Target, a nucleotidyltransferase domain-containing protein: MTLDEAKIKEISDIIVKKTRPKKIYLFGSHAKGTAKPESDLDLLIIADMPGPKNKRSLAVRRLFPNRDFSLDVFVYHEDEYNEEVGIANTLATTVAREGKLIYAG

Starting binder, a 121-residue nanobody: QVQLVESGGGLVQAGGSLRLSCAASGFTVSFYVMGWYRQAPGKQRELVAAILIFGYTNYADFVKGRFTISRGNAKNTVYLQMNSLSVEDTAVYYCATLPANGSSLAEGAYWGQGTQVTVSS

This is the structural model for those sequences.
Amino acid sequence: MTLDEAKIKEISDIIVKKTRPKKIYLFGSHAKGTAKPESDLDLLIIADMPGPKNKRSLAVRRLFPNRDFSLDVFVYHEDEYNEEVGIANTLATTVAREGKLIYAG
Amino acid sequence: QVQLVESGGGLVQAGGSLRLSCAASGFTVSFYVMGWYRQAPGKQRELVAAILIFGYTNYADFVKGRFTISRGNAKNTVYLQMNSLSVEDTAVYYCATLPANGSSLAEGAYWGQGTQVTVSS
């Protein structure tokens, strides 16, 4: 399924309601305008969710149990993002280079 | 090639309303974070309102529900509806794009020339 702006907004709204994030970045093909029907929806979320990054990501993915799209989501604490952004070949550096800020709390 | 042209400023009595427009050319406003900023004499330029690519909005605390940012995609234009104006709102108002990867709404990346808003008591 090809995701449009309205669908991405709907997904973002659920994440905002459930996680109260500081920021959400869109990155990857949807951010570049090169998305195809099979493309992942790539989101980096800055939020004060508890636990290690993989557990935060799982909690967000579980908000969408009946999804018909690929969701690739990463949840950082703000200090984790700021520390990583200056390090080459990291996700934070990729998001800083290619990402688009779609939500700010 | 990129242009932002603000209009709609002017002189208004306290309690009045103005609608500012920011017509964009050379890019599509819905693909960028867009903002309205203002600068009063002797003060630093400050964020008034921002609209993010999917329509989320942010407002400075001093707005207190009086202003509304919006965009008209068919006209490639961003608007600021300003109601209940007071003398403290007197400033030059600027439209700006924010960086695509911007981490701060406080800084614009590309600016218009500004439109003067003057509120008289």

The site centres on the target's C-terminal strand, Lys100 to Ala104, and the helix face that carries Glu5, Ile8, Lys9, Ser12 and Asp13. The binder's CDR2 loop spans both, while CDR3 meets the strand and reaches target Lys23 and Ala96. Numbering is sequential along each chain and follows no antibody scheme. All structures here are computed models, and the binding outcomes are predictions drawn from them, not measurements.

## Trial 1: Asn58Asp

Binder Asn58, in CDR2, hydrogen-bonds to the backbone of target Ala104. Mutant: Asn58Asp; predicted classification: strongly affinity-reducing.

The variant has no reliable placement on the target. Aspartate has nearly the shape of asparagine but cannot donate a hydrogen bond, and its charge may be unwelcome beside the end of the target chain. The starting design remains the running best.

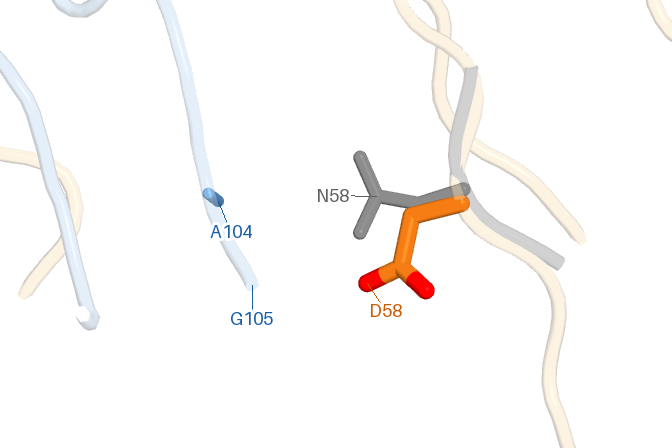
Asn58Asp beside target Ala104 and Gly105, with the old side chain in gray, the new one in orange and target residues in blue. Throughout, dashed lines are the polar contacts of just the one model drawn; the discussion ignores those that don't recur across predictions.

## Trial 2: Tyr56Trp

Binder Tyr56, in CDR2, lies against target Lys9, Ser12, Ile102 and Tyr103 and hydrogen-bonds to Ser12 and Asp13. If Tyr56Trp is made, the binder is predicted to bind far worse.

No convincing complex emerges. The indole is probably too bulky for the space between helix and strand, and the mutation is dropped.

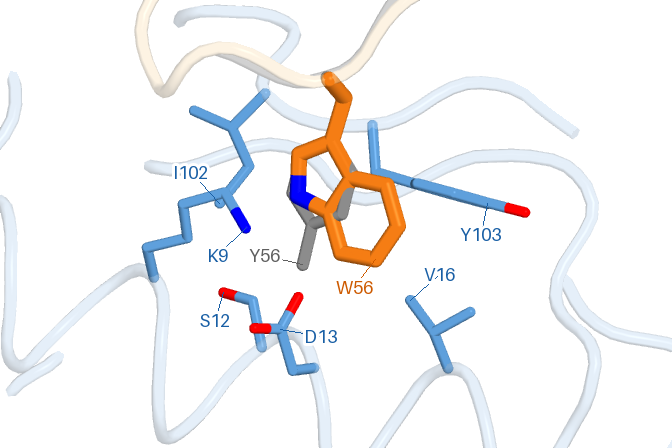
Tyr56Trp among target Lys9, Ser12, Asp13, Val16, Ile102 and Tyr103.

## Trial 3: Phe54Glu, Tyr56Thr, Ala100Gln

In CDR2, Phe54 contacts target Glu5, Ile8, Leu26 and Ile102, and Tyr56 bridges helix and strand. In CDR3, Ala100 touches target Lys100 and pairs backbone to backbone with Leu101. Carrying Phe54Glu, Tyr56Thr and Ala100Gln, the binder is expected to bind far worse than the running best.

The model is too uncertain to assign contacts. Replacing two aromatic rings with polar groups plausibly strips away nonpolar packing, though no single mutation can be blamed. None is kept.

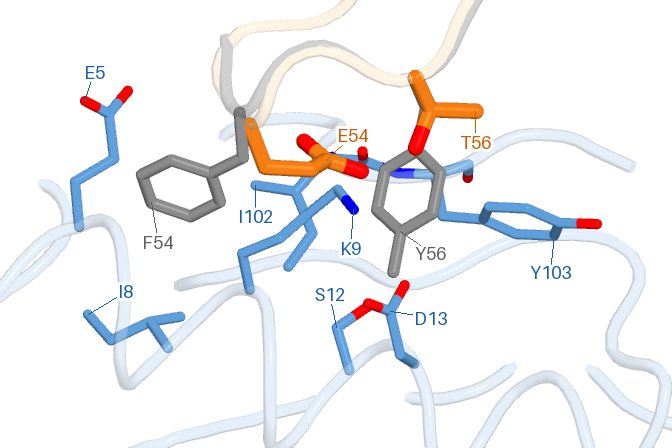
Tyr56Thr and Phe54Glu, laid onto the earlier design's pose, with target Glu5, Ile8, Ser12, Ile102 and Tyr103.

## Trial 4: Val33Ile

Binder Val33, in CDR1, makes no consistent contact with the target. When Val33Ile is modeled, the complex is stabilized.

Ile33 now rests against target Leu101. The extra carbon appears to close a small gap between nonpolar side chains. This variant becomes the running best.

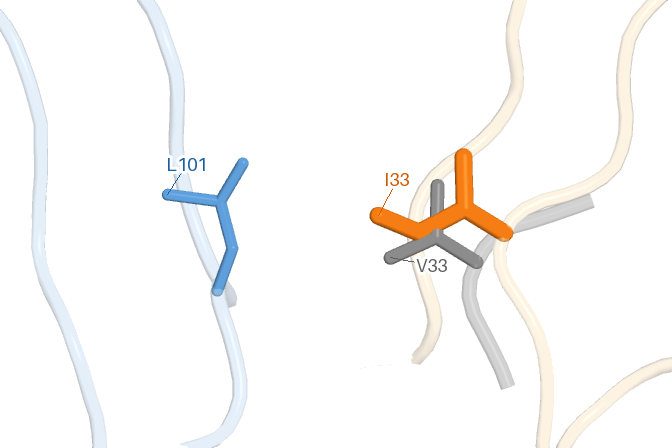
Val33Ile next to target Leu101.

## Trial 5: Phe54Leu

The ring of binder Phe54 sits among target Glu5, Ile8, Leu26 and Ile102. Here is what Phe54Leu does to this binder: it leaves predicted affinity about unchanged.

Leu54 keeps target Glu5 and Ile102, gives up Ile8 and Leu26, and picks up Lys9. The position seems to need nonpolar bulk more than a ring as such. The running best keeps Phe54.

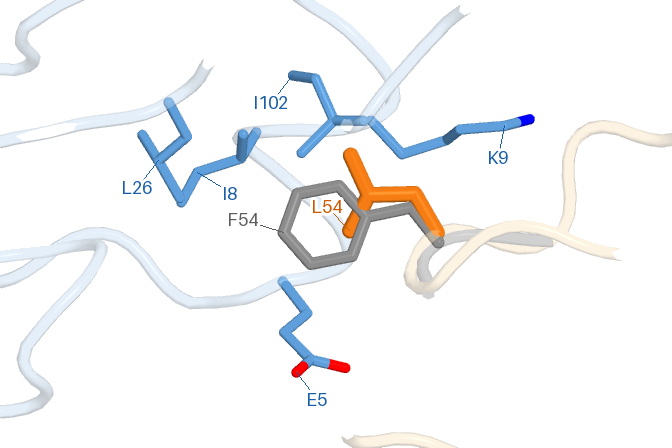
Phe54Leu with target Glu5, Ile8, Lys9, Leu26 and Ile102.

## Trial 6: Gly102Val

Binder Gly102, in CDR3, only grazes target Leu101. Variant Gly102Val, computed outcome: likely tighter than the running best.

The Val102 backbone hydrogen-bonds to target Tyr25, and binder Ser103 regains the backbone bond to target Lys23 seen in the starting design. Both bonds use the binder's main chain, so replacing flexible glycine may help by steadying the loop. Val102 joins Ile33 in the running best.

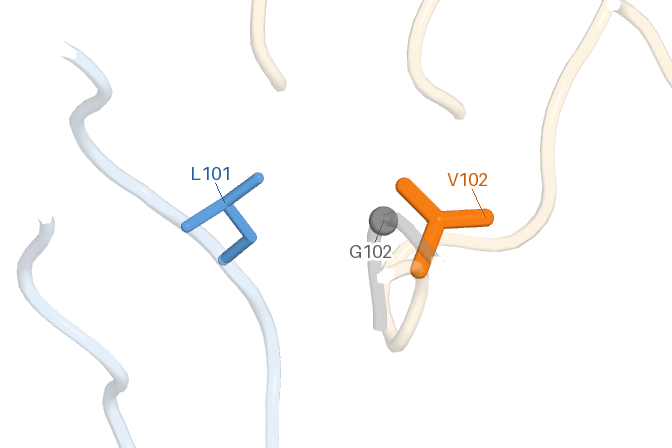
Gly102Val near target Leu101.

## Trial 7: Ile53Met, Phe54Leu, Ser103Thr

In CDR2, Ile53 leans on target Lys100 and Ile102, and Phe54 on target Glu5, Ile8, Leu26 and Ile102. In CDR3, the Ser103 backbone bonds to target Lys23. Mutant: Ile53Met, Phe54Leu, Ser103Thr; predicted classification: affinity-reducing.

Met53 retains only target Lys100, Leu54 shifts as in trial 5, and Thr103 keeps the backbone bond. Since Phe54Leu alone is about neutral, lost packing at binder position 53 is a plausible cause, but it is not isolated. The set is dropped.

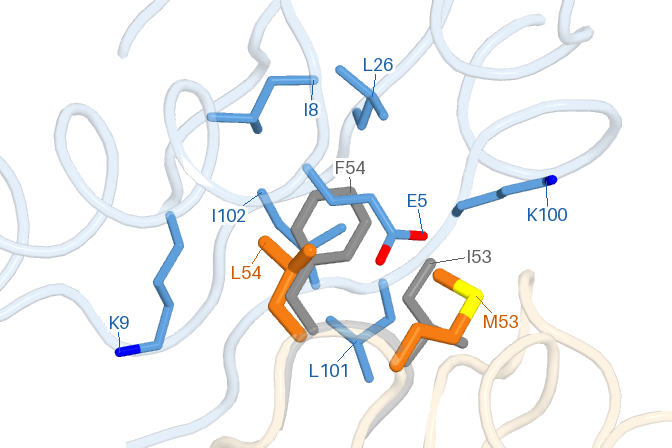
Phe54Leu and Ile53Met with target Glu5, Ile8, Lys9, Lys100 and Ile102.

## Trial 8: Ile33Met

Binder Ile33 touches target Leu101. If Ile33Met is made, the binder is expected to bind far worse.

Met33 still reaches target Leu101, but the bond from binder Val102 to target Tyr25 disappears. The longer, more flexible side chain may disturb how CDR3 sits. Ile33 stays.

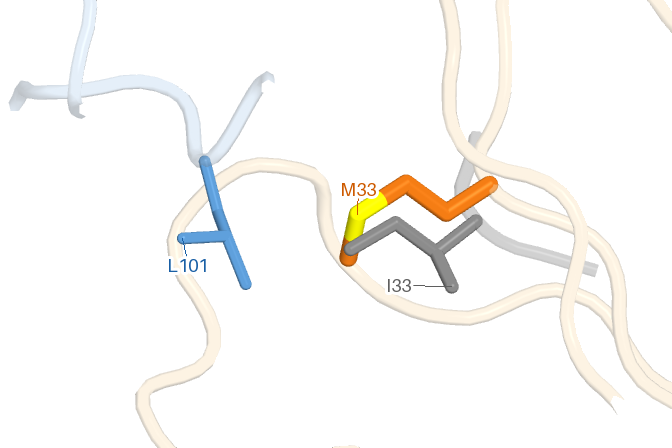
Ile33Met next to target Leu101.

## Trial 9: Ile53Met, Phe54Leu, Val102Leu

Binder Ile53 and Phe54 both contact target Ile102, among other residues, while the backbone of binder Val102 bonds to target Tyr25. Carrying Ile53Met, Phe54Leu and Val102Leu, the binder is predicted to bind far worse than the running best.

Met53 and Leu54 repeat their trial 7 contacts. Leu102 loses the bond and merely brushes target Tyr25 and Leu101. Weakening both loops at once may explain the size of the drop, although the shares cannot be separated. Nothing is carried forward.

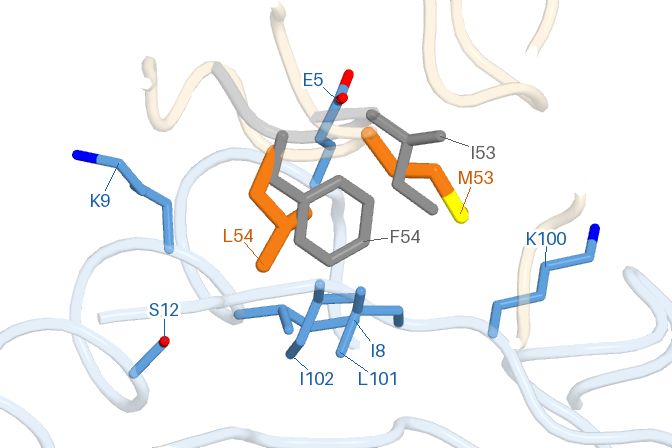
Phe54Leu and Ile53Met with target Glu5, Ile8, Lys9, Ser12, Lys100 and Ile102.

## Trial 10: Ile53Met, Asn58Gln, Asn101Gly

Binder Ile53 contacts target Lys100 and Ile102, Asn58 touches and bonds to target Ala104, and Asn101 in CDR3 bonds to the backbone of target Ala96 and Arg97. When Ile53Met, Asn58Gln and Asn101Gly are modeled, the complex is greatly destabilized.

The binder finds no dependable position. Disturbing three separate attachment points is probably more than the interface tolerates. The running best is unchanged.

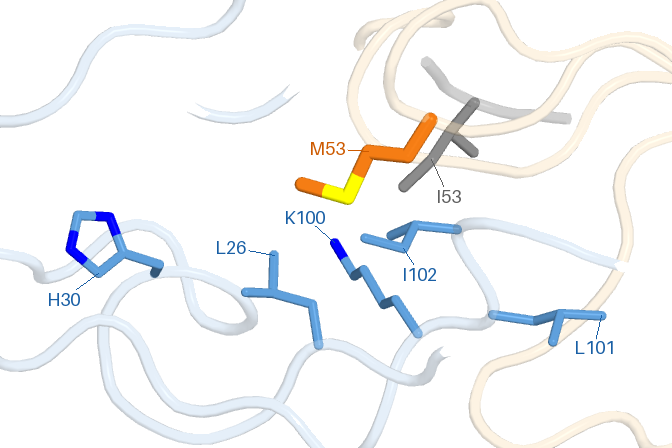
Ile53Met with target Leu26, His30, Lys100, Leu101 and Ile102.

## Trial 11: Asn58Gln

Binder Asn58 sits against target Ala104 and bonds to its backbone. Here is what Asn58Gln does on its own: it lowers predicted affinity.

Gln58 still touches target Ala104, but its hydrogen bond moves to the backbone of Gly105. The amide survives, so the extra length and flexibility are the likely cost. Asn58 stays.

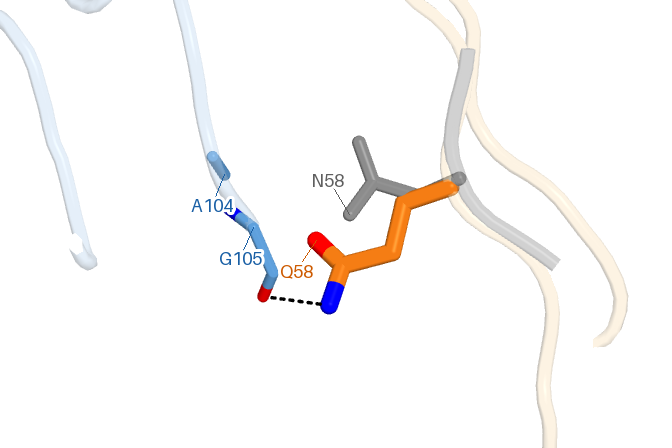
Asn58Gln beside target Ala104 and Gly105.

## Trial 12: Ile53Val, Ala100Thr, Asn101Arg

Binder Ile53 and Ala100 both touch the target strand around Lys100, and Asn101 bonds to the backbone of target Ala96 and Arg97. Variant Ile53Val, Ala100Thr, Asn101Arg, computed outcome: likely far looser than the running best.

Val53 hardly reaches target Ile102, while Thr100 keeps alanine's contacts. Arg101 bonds to target Arg97 and lies against Glu98 but loses Ala96. Binder Asn58 gains a bond to target Gly105, and binder Val102 loses its bond to target Tyr25. The losses presumably add up, and all three mutations are dropped.

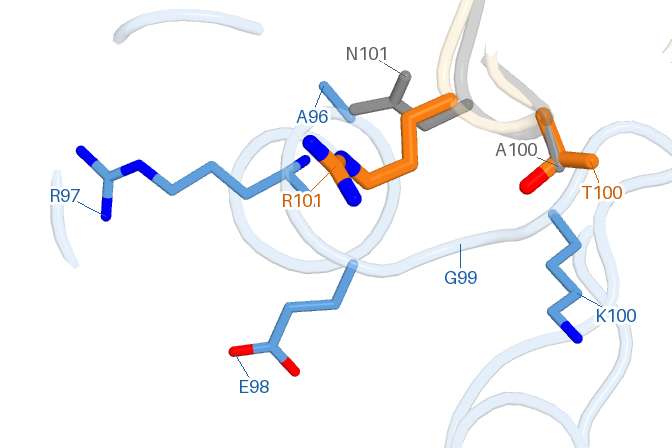
Asn101Arg and Ala100Thr with target Ala96 through Lys100.

## Trial 13: Ile53Tyr

Binder Ile53 fits against target Lys100 and Ile102. Mutant: Ile53Tyr; predicted classification: affinity-reducing.

Tyr53 touches the same residues, so the contacts do not explain the loss. A flat ring may simply fit less well than a branched aliphatic chain. Ile53 stays.

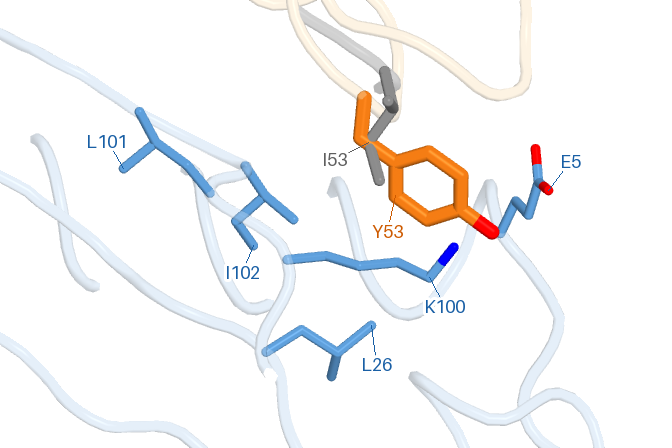
Ile53Tyr with target Glu5, Leu26, Lys100, Leu101 and Ile102.

## Trial 14: Asn101Ser

The amide of binder Asn101 bonds to the backbone of target Ala96 and Arg97. If Asn101Ser is made, the binder is predicted to bind worse.

Ser101 makes only glancing contact with target Ala96, Arg97 and Gly99. Serine is probably too short to form asparagine's bonds, and a new bond from binder Asn58 to target Gly105 does not appear to compensate. Asn101 is retained.

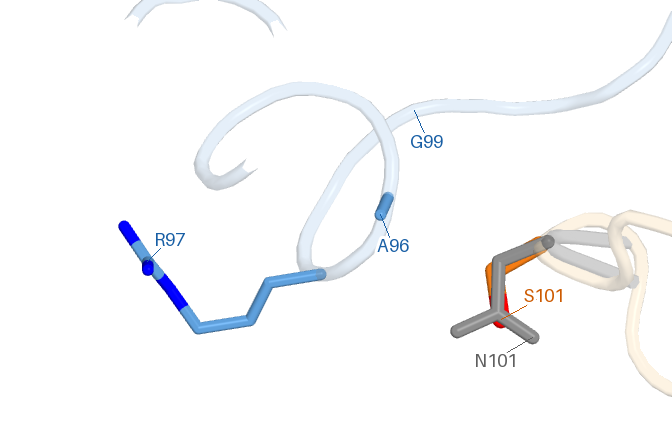
Asn101Ser near target Ala96, Arg97 and Gly99.

## Trial 15: Phe54Leu, Tyr56Phe, Val102Ala

Binder Phe54 contacts target Glu5, Ile8, Leu26 and Ile102. Tyr56 lies against target Lys9, Ser12 and Tyr103 and bonds to Ser12 and Asp13, and the binder's Val102 backbone bonds to target Tyr25. Carrying Phe54Leu, Tyr56Phe and Val102Ala, the binder is expected to bind better than the running best.

Leu54 trades target Leu26 for Lys9. Phe56 loses the hydroxyl's bonds but extends its packing to target Asp13 and Val16, and Ala102 keeps the bond to target Tyr25. A closer nonpolar fit on the helix may outweigh the lost bonds, though the gain belongs to the set. All three enter the running best.

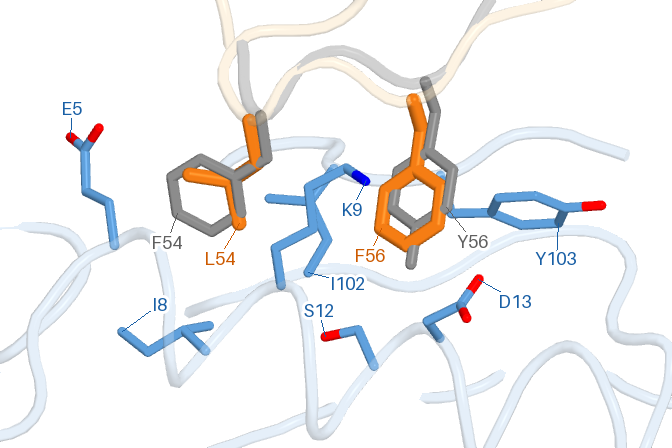
Tyr56Phe and Phe54Leu with target Glu5, Ile8, Lys9, Ser12, Asp13, Ile102 and Tyr103.

## Trial 16: Leu105Ala

Binder Leu105, in CDR3, only skims target Leu101 and Ala104. When Leu105Ala is modeled, the complex is greatly destabilized.

Ala105 has no lasting target contact, and binder Ala102 loses its bond to target Tyr25. Leucine probably supports the shape of CDR3, which would let it matter while scarcely meeting the target. Leu105 stays.

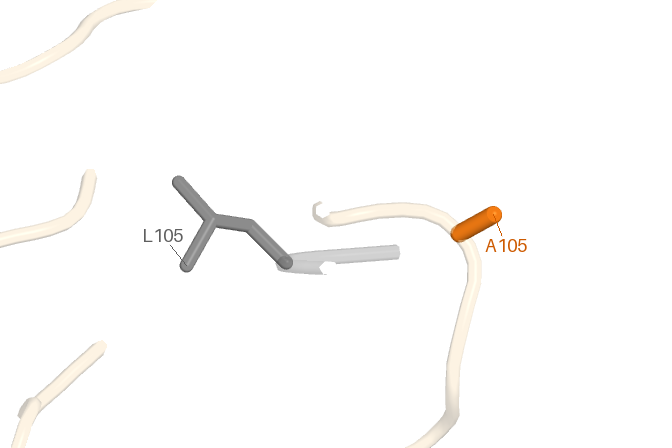
Leu105Ala, with the old binder laid onto the new pose and no target residue close enough to draw.

## Trial 17: Leu54Asn

Binder Leu54 nestles among target Glu5, Ile8, Lys9 and Ile102. Here is what Leu54Asn does to this binder: it sharply lowers predicted affinity.

No trustworthy bound arrangement results. Asparagine is close to leucine in size, so the likely problem is a polar amide facing the target's isoleucines. Leu54 is retained.

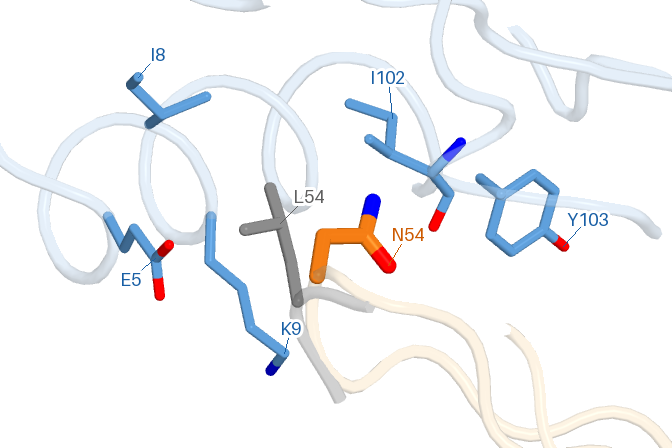
Leu54Asn, laid onto the earlier design's pose, with target Glu5, Ile8, Lys9, Ile102 and Tyr103.

## Trial 18: Leu52Ile

Binder Leu52, in CDR2, lies along target Leu101, Ile102 and Tyr103. Variant Leu52Ile, computed outcome: likely far looser than the running best.

The contacts of Ile52 shift along the target strand, losing Leu101 and gaining Ala104. The two side chains are isomers, so branching closer to the backbone probably spoils the fit. Leu52 stays.

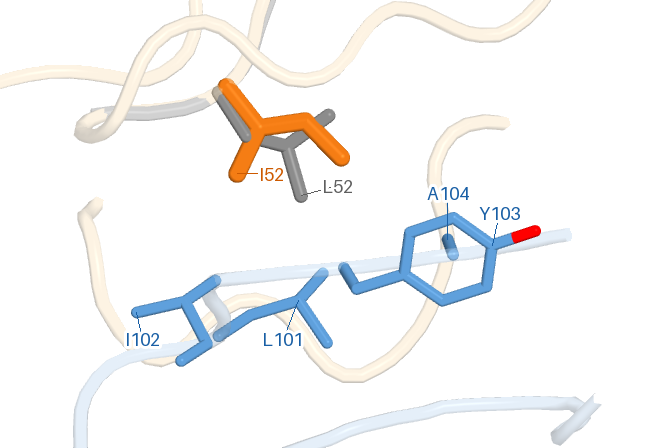
Leu52Ile along target Leu101, Ile102, Tyr103 and Ala104.

## Overall best

The trial 15 design ranks highest and is predicted to bind far better than the start, from which it differs by Val33Ile, Phe54Leu, Tyr56Phe and Gly102Ala.

Final binder: QVQLVESGGGLVQAGGSLRLSCAASGFTVSFYIMGWYRQAPGKQRELVAAILILGFTNYADFVKGRFTISRGNAKNTVYLQMNSLSVEDTAVYYCATLPANASSLAEGAYWGQGTQVTVSS

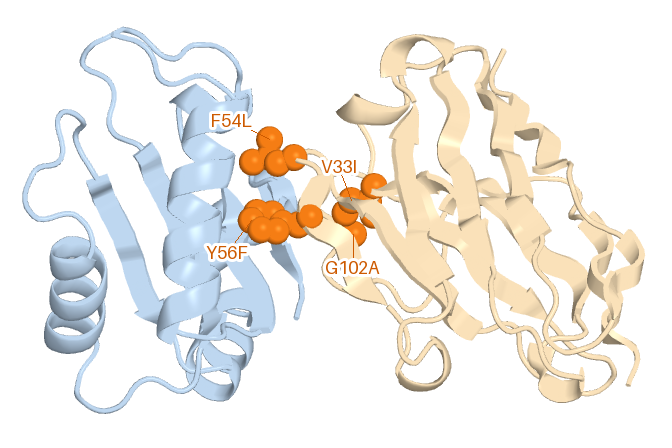
The whole final complex, with the target in pale blue, the binder in pale orange and side chains that differ from the start as orange spheres.

## What this target wants

Along the target's C-terminal strand, the predictions favor aliphatic side chains of particular shapes: binder Ile33, Leu52 and Ile53. Being nonpolar is not enough, since methionine at 33, isoleucine at 52 and tyrosine at 53 each lower predicted affinity. Toward the target helix, they favor leucine or phenylalanine at binder position 54 and a single aromatic ring at 56, where the best design has phenylalanine, tested only in combination.

At the edges, the models prefer asparagine at binder positions 58 and 101, each bonding to the target backbone. CDR3 adds main-chain bonds from positions 100, 102 and 103 to target Leu101, Tyr25 and Lys23, respectively. That loop appears best served by alanine or valine at 102 and leucine at 105.

The predictions argue against a polar residue at binder position 54, tryptophan at 56, a charged or longer side chain at 58, and shortening 101 or 105. They also warn against disturbing CDR3: every variant that loses the bond to target Tyr25 is predicted to bind far worse.